Fitting a minibinder to the nucleoid-associated protein EH225_11160

A methionine sits on one of this target's helices, its greasy side chain surrounded by acidic neighbours, with a glycine-rich loop nearby. The target is the bacterial nucleoid-associated protein EH225_11160, and the binder is a helical miniprotein of 67 residues. Every structure and outcome here is predicted, and none is measured.

Target sequence: MKGGMNQILKQAQKMQEELSKVQENLVNITVEGSSGGGMVTVTANCQNQVLEVKIEQEVIDPDDKEMLEDLVAAAVNQALENAQKRSQEEMSKVTGGMLGNLPGGFKLPGM

Starting binder: SERIQRNLQRFLADGIAEGVIPPIDLDDYTIEELRIMLRENVGRYSPAIKPQARRILDRIERELAAQ

A model of the two together, with the target as the first chain:
Amino acid sequence: MKGGMNQILKQAQKMQEELSKVQENLVNITVEGSSGGGMVTVTANCQNQVLEVKIEQEVIDPDDKEMLEDLVAAAVNQALENAQKRSQEEMSKVTGGMLGNLPGGFKLPGM
Amino acid sequence: SERIQRNLQRFLADGIAEGVIPPIDLDDYTIEELRIMLRENVGRYSPAIKPQARRILDRIERELAAQ
């Protein structure tokens, strides 16, 4: 046979190429986080860049600055958590589809 | 105060959105009931917002104790 190992290595190379394409495209995928029942909404992309922070006027109170600070932190953290989850979902579409073509039980390093 | 009640409701709404708290009408509850509800449930909030929700709750409880 012309190498089961050669076929496995070729599949590994293709998977790395597809993962690189997914990684490059993550900047184009946006997610949201929110806090305070929607009083603060943060939009981030899946490369963990915060793109927009929207704060409802009714939560802006000069006498309660710490409340607003905590709301913003919570919304940012949720947006970044959602970005991580979405990034993993996008990556798993590649690994899940390509791992089915590998011999049973064989795994690539780092996977 | 009305500010404290609104702030408690805002963070309980986050708990409702995460499925930690059933979708109840938060306007039906007193400040003390809302505080207890948040205190008893904040530990089940997601890691993304739990630390901030705890900080806010701790601050509100200090404000209430100072009254």
């Amino acid at each position: 046979m012309k190498g089961g190992m050669n076929q496995i290595l070729k599949q590994a190379q293709k998977m790395q190429e597809e993962l690189s394409k997914v990684q490059e495209n993550l900047v184009n995928i946006t997610v949201e986080g929110s806090s305070g029942g929607g009083m603060v909404t943060v939009t981030a992309n899946c490369q963990n860049q915060v793109l927009e922070v929207k704060i409802e006027q009714e939560v802006i109170d000069p006498d309660d600055k710490e409340m607003l600070e905590d709301l913003v932190a919570a919304a940012v953290n949720q947006a970044l958590e959602n970005a991580q989850k979405r990034s993993q979902e996008e990556m798993s579409k590649v690994t899940g589809g390509m791992l089915g073509n590998l011999p049973g039980g064989f795994k690539l390093p780092g996977m | 105060s009305e500010r404290i009640q609104r702030n408690l409701q805002r963070f309980l709404a986050d708990g409702i959105a995460e499925g930690v708290i059933p979708p109840i009408d938060l306007d039906d509850y007193t400040i003390e009931e809302l505080r207890i509800m948040l205190r008893e449930n904040v530990g089940r909030y997601s890691p993304a917002i739990k630390p901030q929700a705890r900080r806010i709750l701790d601050r509100i409880e200090r404000e209430l104790a100072a009254q």

The binder's first helix runs past target Asp64, Met67 and Leu71 to the loop at Gly36 and Gly37. Its third helix follows the target from Glu66 to Ala74. Each trial edits the incumbent, the best binder so far, and is compared with it.

Should the variant with Arg10His and Asp14His be considered a downgrade? Yes, a large predicted one. Binder Arg10 packs on target Gly36 and Met39, while Asp14 hydrogen-bonds to the backbone of Gly36 and Gly37. The histidines may suit this loop poorly, but no reliable pose emerges to show which is at fault.

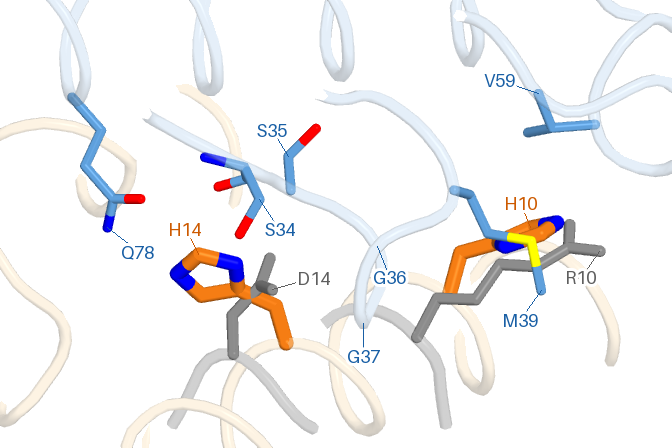
Arg10His and Asp14His near target Gly36, Gly37 and Met39, with old side chains gray, new ones orange and target residues blue. In every panel, a dashed line is a polar contact in that particular model; the text follows the consensus of the predictions, so the two can differ.

Is Asn7Leu with Phe11Val an improvement or a regression? A large regression in predicted binding, with no dependable placement. Leucine cannot make Asn7's hydrogen bond to target Asp64, and valine may be too short to reach target Leu71 as Phe11 does. Either loss could matter.

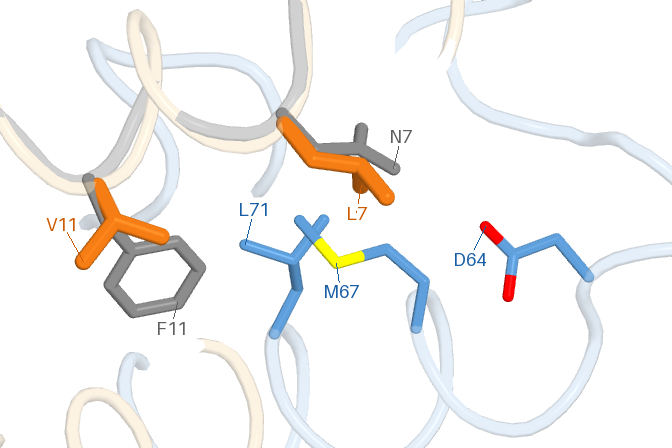
Asn7Leu and Phe11Val, laid onto the earlier pose, beside target Asp64, Met67 and Leu71.

Would Arg10Tyr make binding worse or better? Neither, by prediction, so the incumbent stays. The ring keeps target Gly36 and Met39 and adds Val59, Met67 and Leu71, while binder Arg6 gains a salt bridge to target Asp61. A backbone hydrogen bond to target Gly37 disappears, perhaps offsetting those gains.

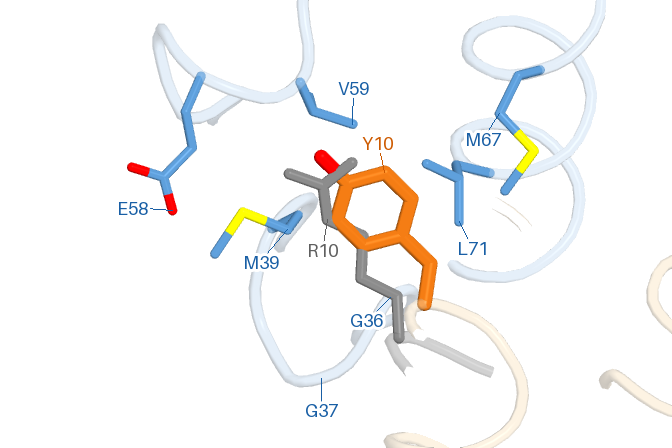
Arg10Tyr among target Gly36, Met39, Val59, Met67 and Leu71.

Does Ile56Ala count as a downgrade? No, it is a large predicted upgrade and becomes the incumbent. Isoleucine touches target Met67 and Asp70, whereas alanine touches only Met67, which binder Ile60 now reaches too. Removing greasy bulk beside a carboxylate plausibly lets the third helix settle more comfortably.

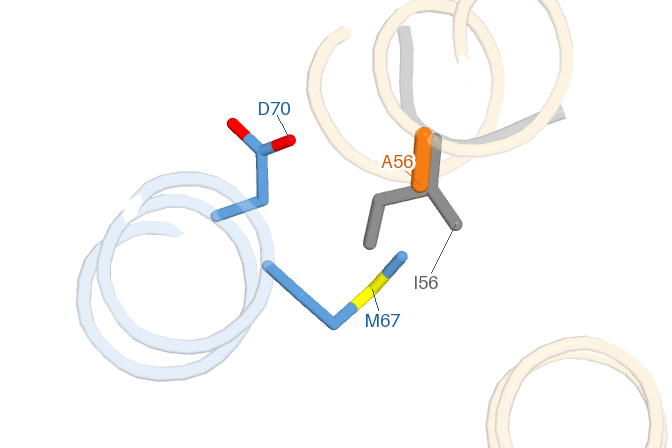
Ile56Ala beside target Met67 and Asp70.

Do Ala13Val and Ile60Leu bring an improvement or a regression? A predicted regression. Valine rests against target Gly37, which alanine only grazes, and leucine keeps isoleucine's contact with target Met67. The contacts don't explain the decline.

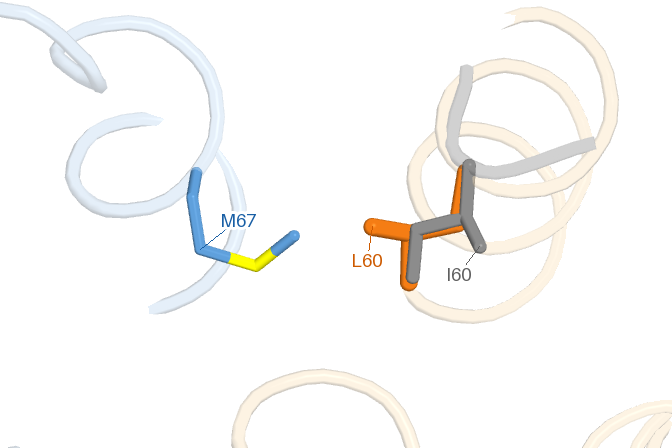
Ile60Leu beside target Met67.

Would Asn7Gln with Ile60Leu bind worse or better? Much worse, the prediction says. Glutamine still hydrogen-bonds to target Asp64, and both new residues still touch target Met67. The longer amide or differently branched leucine may fit less well, but the unchanged partners offer no explanation.

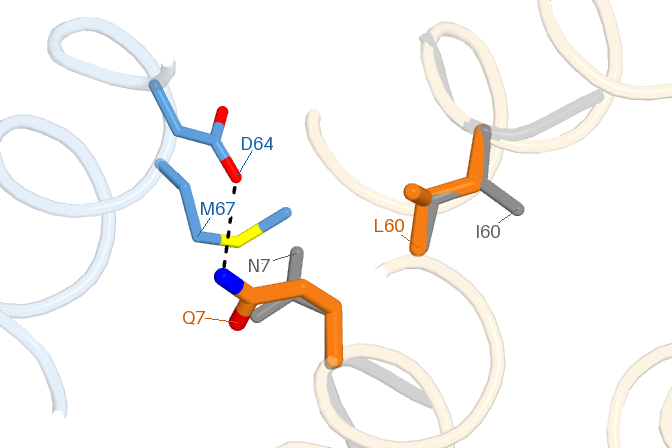
Asn7Gln and Ile60Leu with target Asp64 and Met67.

Is Pro47Ala with Ala48Lys a downgrade? Yes, a large one in modelled binding. Lysine keeps alanine's contacts with target Asn77 and Gln78 and forms a salt bridge with Glu81, while binder position 47 loses its faint touch on Glu81. Removing proline may loosen the binder's loop, or lysine may crowd it.

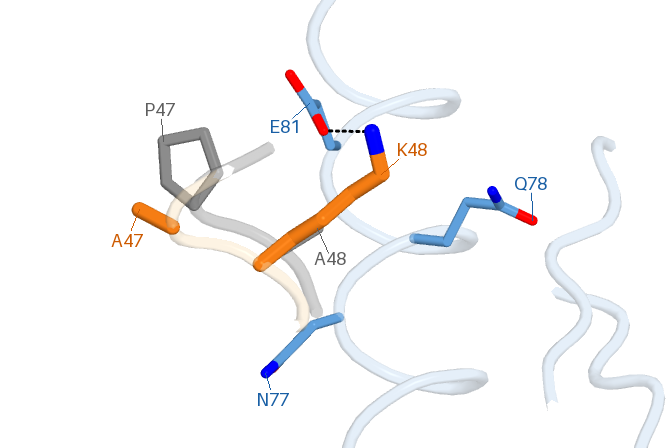
Pro47Ala and Ala48Lys near target Asn77, Gln78 and Glu81.

Is Ala56Lys an improvement or a regression? A large predicted regression, leaving no trustworthy pose. Lysine might seem suited to the target's nearby acids, but it replaces a methyl group resting on target Met67. As with isoleucine, there is probably too little room.

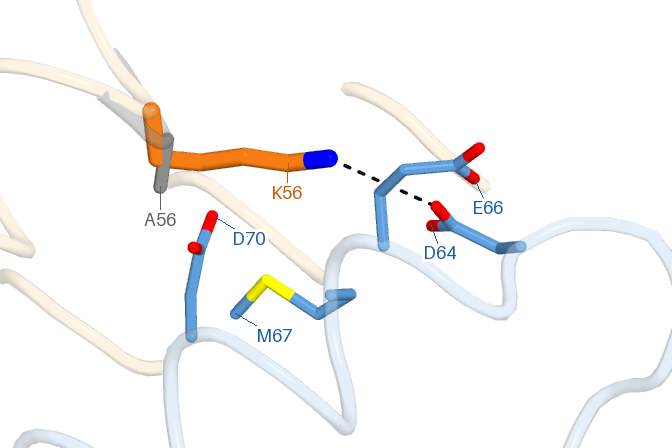
Ala56Lys near target Asp64, Glu66, Met67 and Asp70.

Would Arg59Gln leave the binder worse or better off? Worse, as computed. Binder Arg59 forms salt bridges with target Glu66 and Asp70, while the shorter, neutral glutamine merely brushes target Asp64, Glu66 and Met67. This acidic patch seems to reward a long, positive side chain.

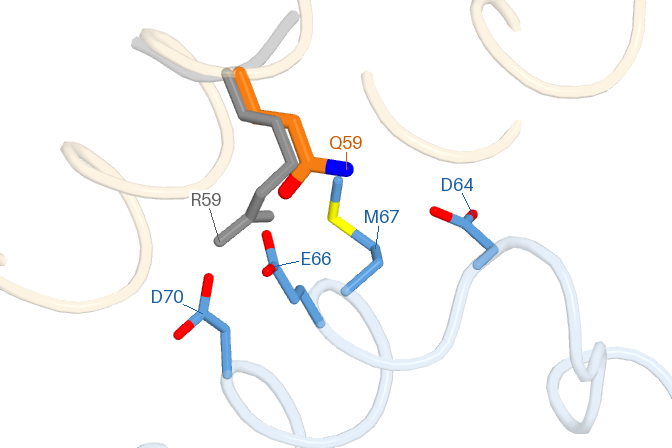
Arg59Gln with target Asp64, Glu66, Met67 and Asp70.

Should Gln52Glu with Ile60Lys be called a downgrade? Yes, a large predicted downgrade, and the binder's placement becomes uncertain. Gln52 lies against target Asp70, Ala73 and Ala74, where glutamate could be repelled by the aspartate. Lysine also brings charge to Ile60's oily contact with target Met67, so both edits are suspect.

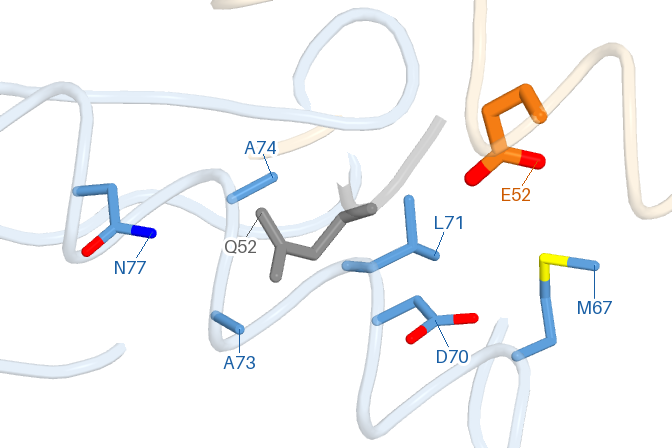
Gln52Glu, laid onto the earlier pose, near target Asp70, Ala73 and Ala74.

For binding, is Arg3Ala an improvement or a regression? A predicted regression. Arginine lies against target Asp64 and pairs with its charge, whereas alanine makes no lasting contact. That salt bridge appears to help secure the start of the first helix.

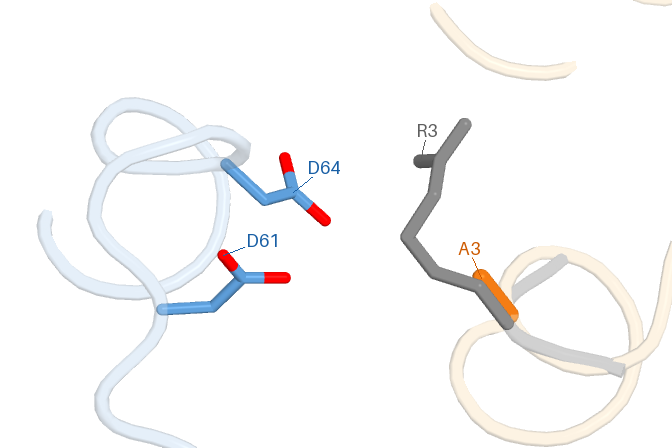
Arg3Ala near target Asp61 and Asp64.

Would Asn7Asp make the binder worse or better? Worse, by prediction. Aspartate still touches target Met67, but a hydrogen bond to target Asp64 gives way to neighbouring negative charges, and binder Ile60 loses Met67. With side-chain size nearly unchanged, repulsion is the likely cause.

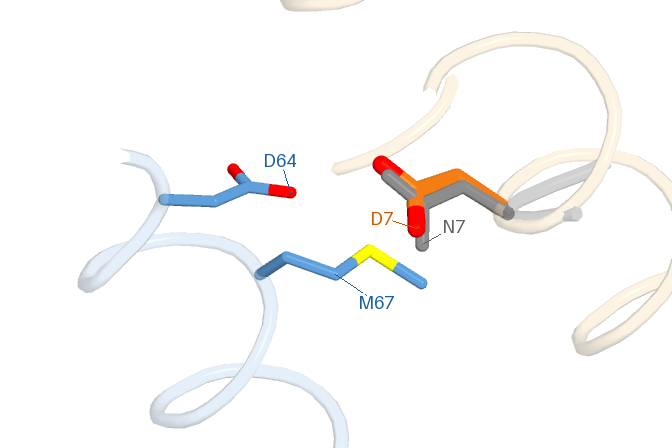
Asn7Asp beside target Asp64 and Met67.

Are Arg3Asn and Asp14Leu together a downgrade? Yes, a large computed one, with no convincing pose. Asparagine lacks the charge to pair with target Asp64, and leucine's side chain cannot accept hydrogen bonds from the backbone of target Gly36 and Gly37. Both ends of the first helix's grip may weaken.

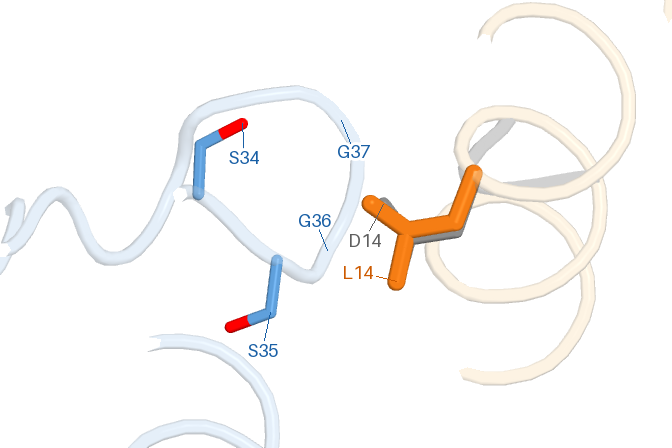
Asp14Leu, laid onto the earlier pose, by target Ser34, Ser35, Gly36 and Gly37.

Is Arg3Val with Arg10Ile an improvement or a regression? A large predicted regression. Valine hardly reaches target Asp64. In the incumbent, Arg10 packs on target Gly36, Met39 and Val59 and pairs with Glu58; isoleucine keeps only Gly36, adding Met67 and Leu71. Binder Ala56 and Ile60 also lose target Met67, suggesting a wider shift.

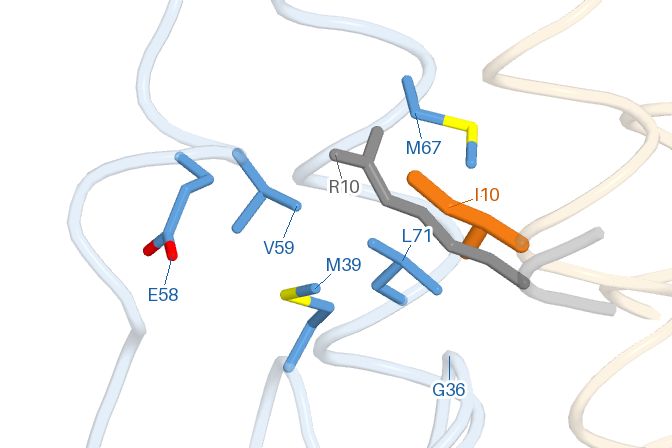
Arg10Ile among target Gly36, Met39, Glu58, Val59, Met67 and Leu71.

Would Ala13Gly make binding worse or better? It is predicted to be worse. The light touch on target Gly37 disappears, although glycine's tendency to destabilize a helix may matter more than so small a contact.

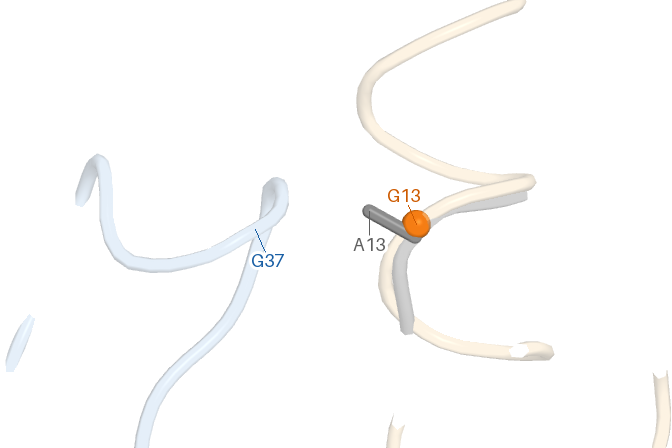
Ala13Gly beside target Gly37.

Does Arg55Asn with Ala56Ile amount to a downgrade? Yes, a large predicted one. Asparagine reduces a salt bridge with target Asp70 to a hydrogen bond, and isoleucine again presses on target Met67 and Asp70. Binder Ile60 loses Met67, and Arg3 stops packing on target Asp64. This fits the earlier suggestion of crowding at position 56, though the lost charge could contribute.

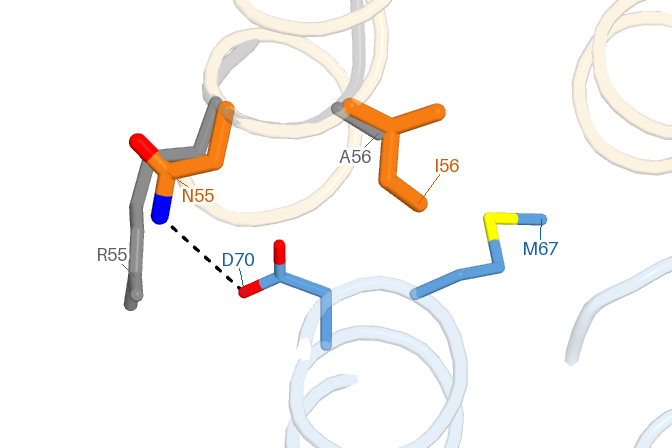
Arg55Asn and Ala56Ile with target Met67 and Asp70.

Is Arg10Tyr with Gln52Asn an improvement or a regression? A predicted improvement, and the new incumbent. Tyrosine gives up the salt bridge to target Glu58 but adds Met67 and Leu71. Asparagine lets go of target Ala74 and gains a hydrogen bond to Asp70. Binder Phe11 also reaches Asp70, while Ile60 leaves Met67. Tyrosine alone made no clear difference before Ile56Ala, and asparagine is untested alone, so neither can take sole credit.

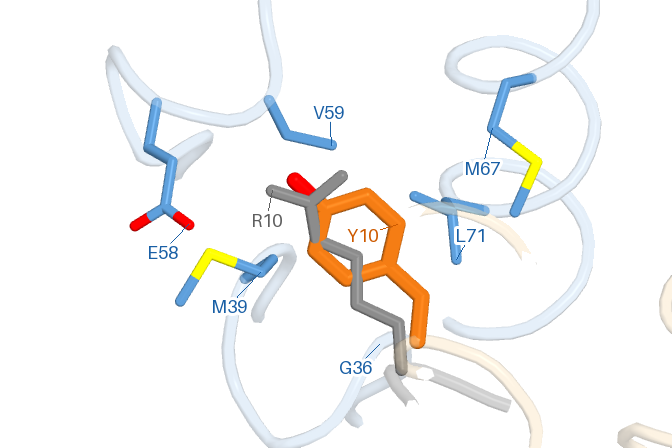
Arg10Tyr among target Gly36, Met39, Glu58, Val59, Met67 and Leu71.

The best design overall carries Arg10Tyr, Gln52Asn and Ile56Ala. Its predicted binding is far better than the starting binder's, and its interface is modelled with confidence.

Final binder: SERIQRNLQYFLADGIAEGVIPPIDLDDYTIEELRIMLRENVGRYSPAIKPNARRALDRIERELAAQ

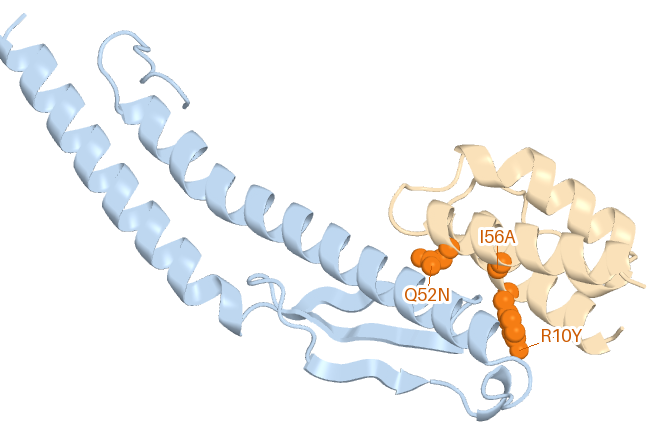
The final complex, with the target pale blue, the binder pale orange and side chains that differ from the start as orange spheres.

The predictions favor covering target Met67 and Leu71 with aromatic rings at binder positions 10 and 11, although arginine also serves at 10. The clearest preference is for a small alanine at binder position 56, rather than isoleucine or lysine.

Around that core, they favor positive charges and neutral amides facing the target's acids. Binder Arg3 and Asn7 meet target Asp64, Arg59 meets Glu66, and Asn52, Arg55 and Arg59 meet Asp70. At the edges, the best design keeps binder Asp14 against the target's glycine loop, Ala48 against Asn77, Gln78 and Glu81, and Ile49 against Ala74, though none of these is tested alone.

They argue against stripping the charge from binder positions 3 and 59, placing an acid opposite target Asp64, and putting glycine at binder position 13. Both variants with leucine at binder position 60 also fare poorly, which makes isoleucine the safer choice there.